The target is a nucleoside 2-deoxyribosyltransferase from Bacteroidota: MKAYISISYQKRRSLNTAITAIMTVLEEHQIESLVFVDQHKFEPEQEQEMMQAALASLDQCDILIAETSHKGIGIGIEAGYAKAKQKPVVYLRHKESEHSTTLSGVSDYAVIYKSADDLQQQLHNVVKEILLQPVAVASNS

The starting binder is a nanobody, numbered sequentially along its chain: QVQLVESGGGLVQAEGSLRLSCLVSGDDFEYGNLGWYRQAPGKQREFVARINFNGRPTYADSVRGRFTISKDNSKKTLYLQMGSLQPEDTAVYYCRLLRRGEYWGQGTQVTVSS

Predicted structure:
Amino acid sequence: MKAYISISYQKRRSLNTAITAIMTVLEEHQIESLVFVDQHKFEPEQEQEMMQAALASLDQCDILIAETSHKGIGIGIEAGYAKAKQKPVVYLRHKESEHSTTLSGVSDYAVIYKSADDLQQQLHNVVKEILLQPVAVASNS
Amino acid sequence: QVQLVESGGGLVQAEGSLRLSCLVSGDDFEYGNLGWYRQAPGKQREFVARINFNGRPTYADSVRGRFTISKDNSKKTLYLQMGSLQPEDTAVYYCRLLRRGEYWGQGTQVTVSS
């Protein structure tokens, strides 16, 4: 199972603590993480190639986690694509950052966190819930 | 500390209706994963319905079309409207909240007589 971590390209460095926390939780659940902006370098004139590669990478993932503490149009495009492909979408942001009605509205789960530890605690339970779906006859967790 | 309190259970005739409520204390309600589970005597606890933070419901096949889950964020209350009740719906019904922790109510008895 593989999770696509969608984040602001321009603000990626300011999100190291959050991304590390997300990747830690995913590893504990044996879920491979992909941070697209970390793996690909594109020149400015390669906008089509960049977006084609991003969506192709997302096609190979089962879950989208949208870190929206710094908003970006790219995050919205990727979340909308994941939703259209019926992939679980997690709306994730720091408590003090601006709320996104658009990202919230297309998401299946939310993690509004106040610290890296709080992020991990909440996301752990979200991942557990995702791994249990779909359930016609529920098991106790 | 998060606490969940169910109410609305009771004895009802087959084809009857009941509405269950679950009042949640604490601040984990709005963005939490909320659901109803049930346990009949001698059986394992089973999923009934859940509702995500945006209000989108999911139902077990056995209750789809008969039960409706809903929530009211301002009242921090989760609901289960149960219609067309049958004897096999007899169980203790539990509400569940999952966010920072996993929380369960103490349960409310629903008994459907033939």

The site spans a target strand (Y109 to I112), the stretch before it (S104 to D108) and a helix (D118 to E129). The binder's CDR1 lies against the strand, CDR2 reaches the preceding stretch, and CDR3 runs along the helix. Each variant is compared with the parent, the best design so far. All structures and effects come from comparing computer predictions, and none is measured.

## Variant 1: R100->Q

With R100->Q in CDR3, predicted affinity falls sharply. The parent's arginine forms a salt bridge with target D118 and rests against Q121 and Q122, while its backbone hydrogen-bonds to Q121 and N125. Glutamine is shorter and neutral, and the model finds no reliable placement for this binder. The lost charge pairing is a plausible cause.

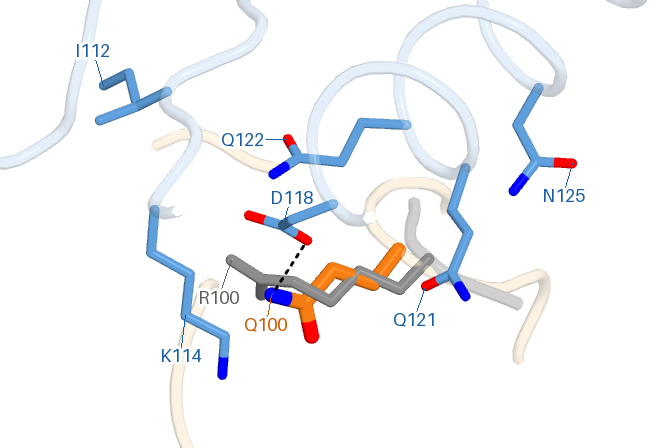
R100->Q near target D118, Q121, Q122 and N125, with the old side chain gray, the new one orange and target residues blue. Only one of the repeated predictions is pictured each time, with dashes for its possible hydrogen bonds; the text goes by what most predictions agree on, which may be fewer bonds.

## Variant 2: Y31->K

Per the model, Y31->K in CDR1 probably lowers affinity greatly. Tyrosine covers the target's nonpolar A110 and I112. With lysine, no convincing complex emerges, perhaps because a flexible, charged chain suits this greasy patch poorly.

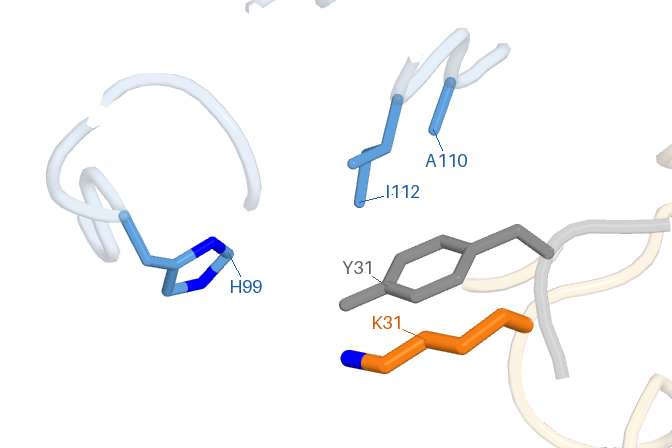
Y31->K beside target H99, A110 and I112.

## Variant 3: L98->V

The L98->V variant is predicted to outperform the parent. In CDR3, leucine touches target N125 and E129, whereas the shorter valine keeps only N125. Elsewhere, binder R50 gains a hydrogen bond to target Q133, and binder R56 loses one to the backbone of S107. A compact side chain may sit more easily against the helix, though the contacts do not settle this. V98 is carried forward.

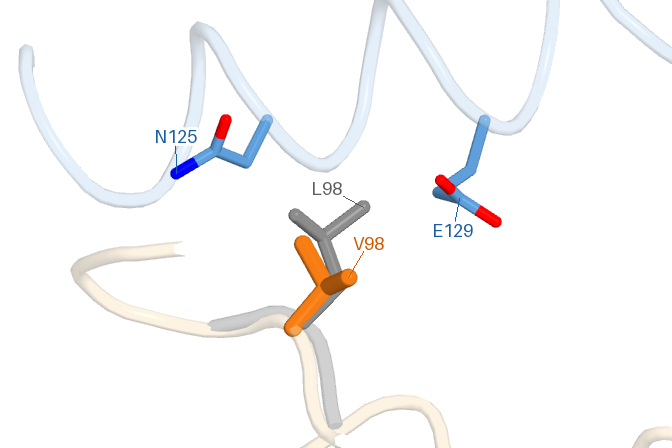
L98->V beside target N125 and E129.

## Variant 4: Y31->Q

Modelled binding under Y31->Q is severely impaired. Glutamine only grazes target I112 and leaves A110, both of which tyrosine covers. Since a neutral replacement also fares badly, lysine's charge is unlikely to be the whole problem at this position.

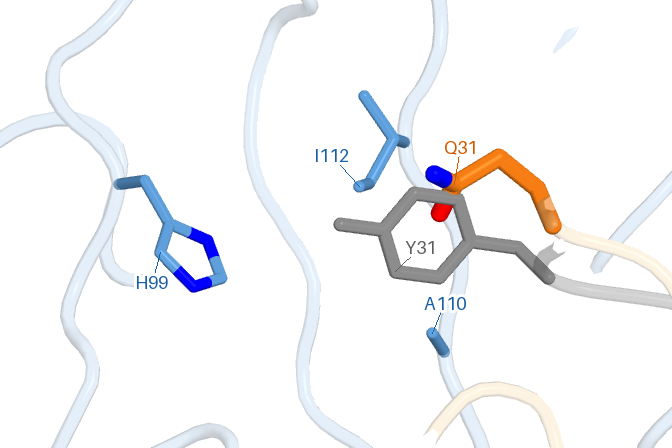
Y31->Q near target H99, A110 and I112.

## Variant 5: N54->E

If N54->E is introduced in CDR2, the prediction is improved binding. Asparagine hydrogen-bonds to the backbone of target S104 and S107. Glutamate gives up the S107 bond, but both hydrogen-bonds to S104 and presses against it. Its longer reach and its carboxylate, a good hydrogen-bond acceptor, may suit this serine. E54 joins V98 in the parent.

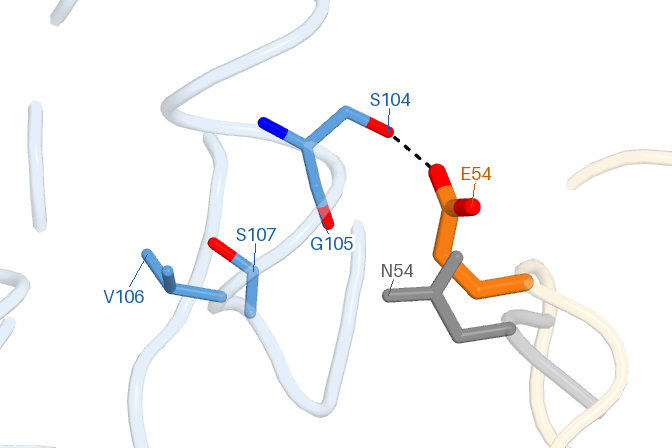
N54->E alongside target S104 to S107.

## Variant 6: Y31->M

Y31->M brings a steep drop in computed affinity. Methionine keeps contact with target I112 but not A110. Being hydrophobic is apparently not enough: taken with lysine and glutamine, this suggests that tyrosine's broad, rigid ring matters.

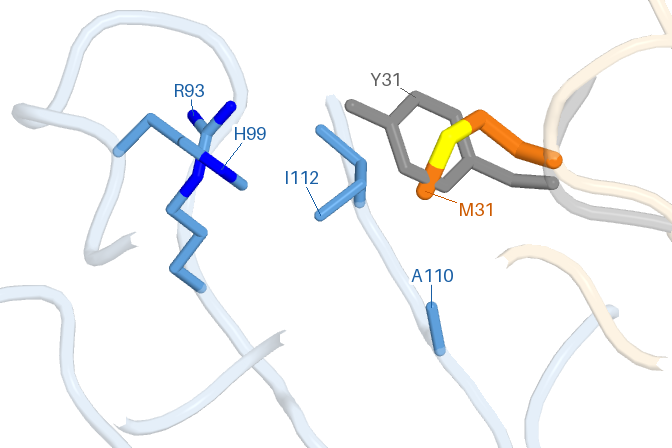
Y31->M near target R93, H99, A110 and I112.

## Variant 7: G32->S

According to the model, G32->S in CDR1 probably leaves affinity about the same. Neither residue contacts the target consistently, yet the binder shifts. Binder N33 and Y37 gain hydrogen bonds to the target's A110 backbone and E129, respectively, and binder F47 meets Q133. Meanwhile, binder Y31 leaves A110, and F53 leaves Y91 and S104. These changes may cancel out, and the parent keeps G32.

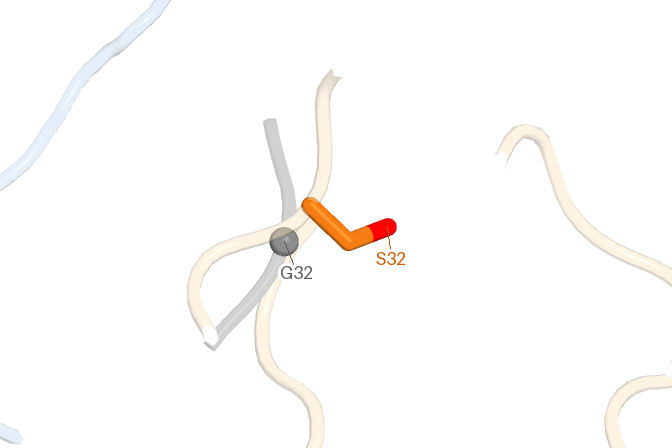
G32->S, with no target residue close enough to be drawn.

## Variant 8: R100->S

The R100->S variant is expected to bind far less well than the parent. Serine hardly reaches target D118, Q121, Q122 or N125, all of which R100 engages. It has neither the charge for a salt bridge nor the length to lie along the helix.

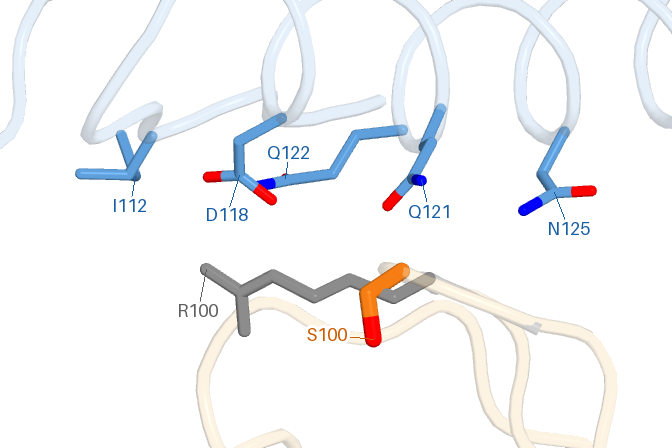
R100->S facing target D118, Q121, Q122 and N125.

## Variant 9: F53->H

Predicted binding under F53->H in CDR2 is preserved. Phenylalanine touches target Y91, S104 and S107 through A110. The smaller, more polar histidine loses Y91 and S104 but adds a hydrogen bond to S107, while binder E54 picks up target G105. The trade appears even, so F53 stays in the parent.

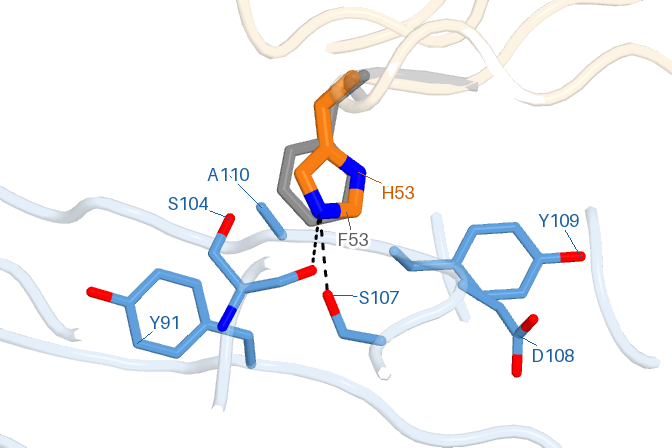
F53->H among target Y91, S104 and S107 to A110.

## Variant 10: N52->R

If N52->R is made in CDR2, the computed verdict is major impairment. Asparagine hydrogen-bonds to the backbone of target D108. Arginine bonds to S104 and S107 instead, and the binder moves. Binder Y31, N33 and R50 lose their respective contacts with target A110, Y109 and Q133. Binder F53 gains H99, and R100 presses against D118 but nears the like-charged K114. The long arginine seems to make its new bonds at the expense of the surrounding fit.

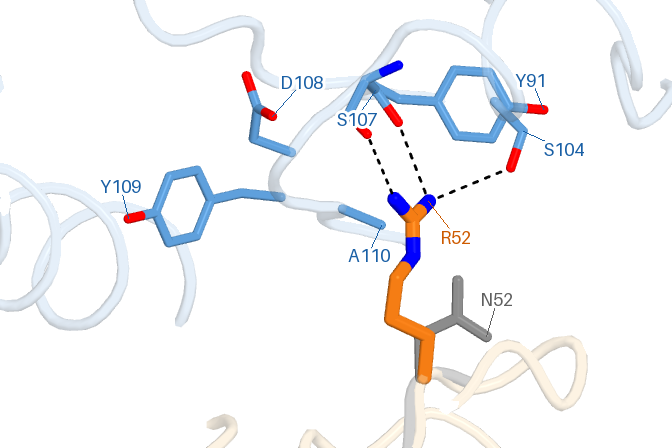
N52->R near target S104 and S107 to A110, with the old binder laid onto the new pose.

## Variant 11: F53->W

With F53->W, predicted affinity plunges. Phenylalanine fits among target Y91, S104 and S107 through A110, but tryptophan yields no dependable bound arrangement. Since histidine is tolerated, the larger double ring may simply lack room.

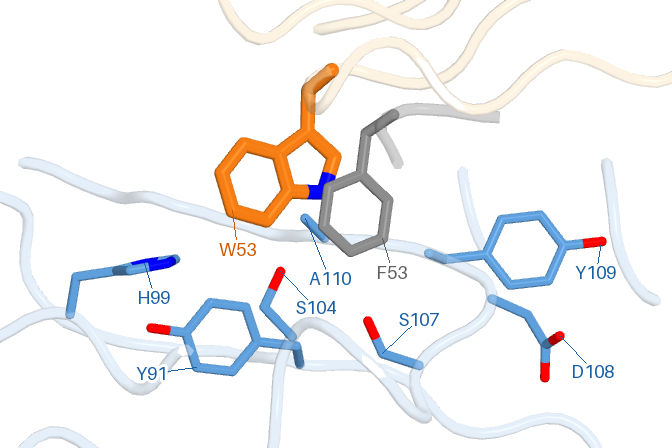
F53->W among target Y91, H99, S104 and S107 to A110.

## Variant 12: R99->T

Per the model, R99->T in CDR3 probably weakens binding drastically. Arginine links the target's strand and helix, hydrogen-bonding to the I112 backbone and to Q122, while its own backbone bonds to N125. Threonine is likely too short to span that gap, and the model cannot place the variant with confidence.

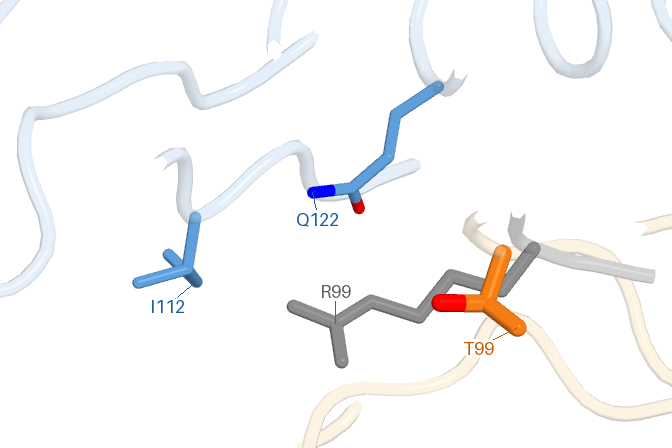
R99->T near target I112 and Q122.

## Variant 13: R100->Y

The R100->Y variant falls far short of the parent in predicted binding. Tyrosine hydrogen-bonds to target D118 and retains Q122 and N125, but loses the salt bridge and Q121. The binder shifts, gaining the same contacts as with G32->S, while its Y31 leaves target A110 and its F53 leaves S107 and D108. Glutamine, serine and tyrosine all lack arginine's positive charge, which points to the salt bridge as important.

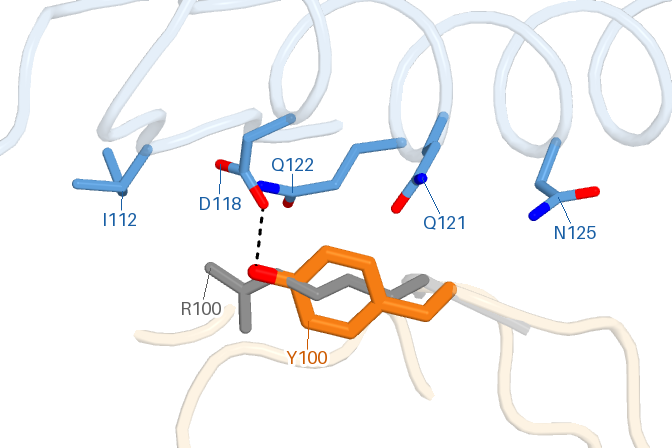
R100->Y facing target D118, Q121, Q122 and N125.

## Variant 14: F53->L

Modelled binding under F53->L is improved. Leucine keeps target A110 and gains I112, giving up phenylalanine's other contacts as the binder shifts. Binder N33 now hydrogen-bonds to the A110 backbone, Y37 bonds to E129, and R50 lies against D108. Binder Y31 leaves A110, and R56 loses its salt bridge to D108.

The N33 and Y37 bonds also appear with G32->S and R100->Y, so they cannot explain the gain alone. Leucine's fit on the nonpolar patch may make the difference. L53 is carried forward.

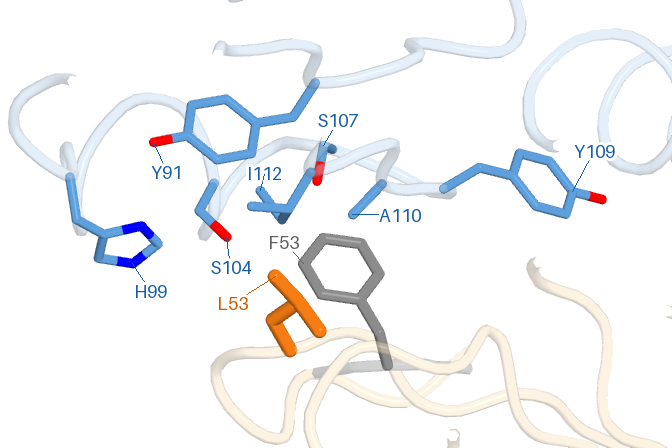
F53->L near target Y91, S104, S107, Y109, A110 and I112.

## Variant 15: R50->T

If R50->T is introduced in CDR2, the predicted result is weaker binding. In the parent, arginine lies against target D108 and Y109 and forms a salt bridge with D108. Threonine makes no lasting contact, and binder V98 also loses the parent's contacts with target V126 and E129. R50 seems to have taken over the pairing with D108 from R56, and it is retained.

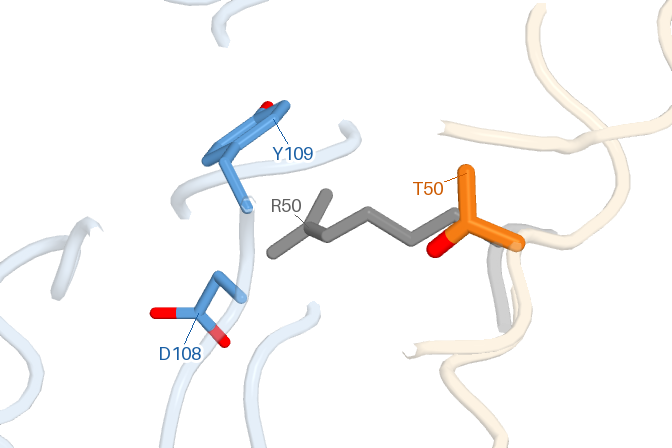
R50->T beside target D108 and Y109.

## What this target wants

The best design combines L98->V, N54->E and F53->L, and is predicted to bind far better than the starting nanobody, with a confidently modelled interface: QVQLVESGGGLVQAEGSLRLSCLVSGDDFEYGNLGWYRQAPGKQREFVARINLEGRPTYADSVRGRFTISKDNSKKTLYLQMGSLQPEDTAVYYCRLVRRGEYWGQGTQVTVSS

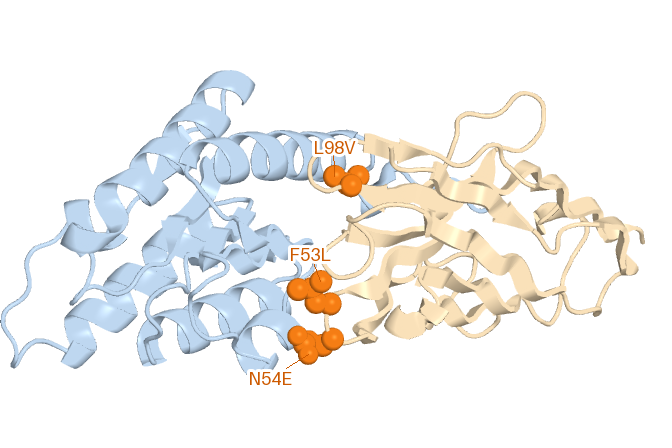
The final complex, with the target pale blue, the binder pale orange and side chains that differ from the start as orange spheres.

Along the target's helix, the predictions favor long, positive side chains: binder R100 to pair with D118, and R99 to link Q122 with the I112 backbone. Beside them, compact valine is preferred to leucine at 98. Binder R96 and E102 also form salt bridges, with target E129 and K128, though neither is tested by mutation.

On the strand's nonpolar patch, the predictions favor tyrosine at binder position 31 and leucine at 53. The polar stretch before it suits asparagine at 52, glutamate at 54 near target S104, and arginine at 50 opposite D108.

The changes to avoid, by these predictions, are replacing the arginines at 50, 99 or 100 with neutral residues, swapping the ring at 31 for a flexible chain, and adding bulk at 52 or 53.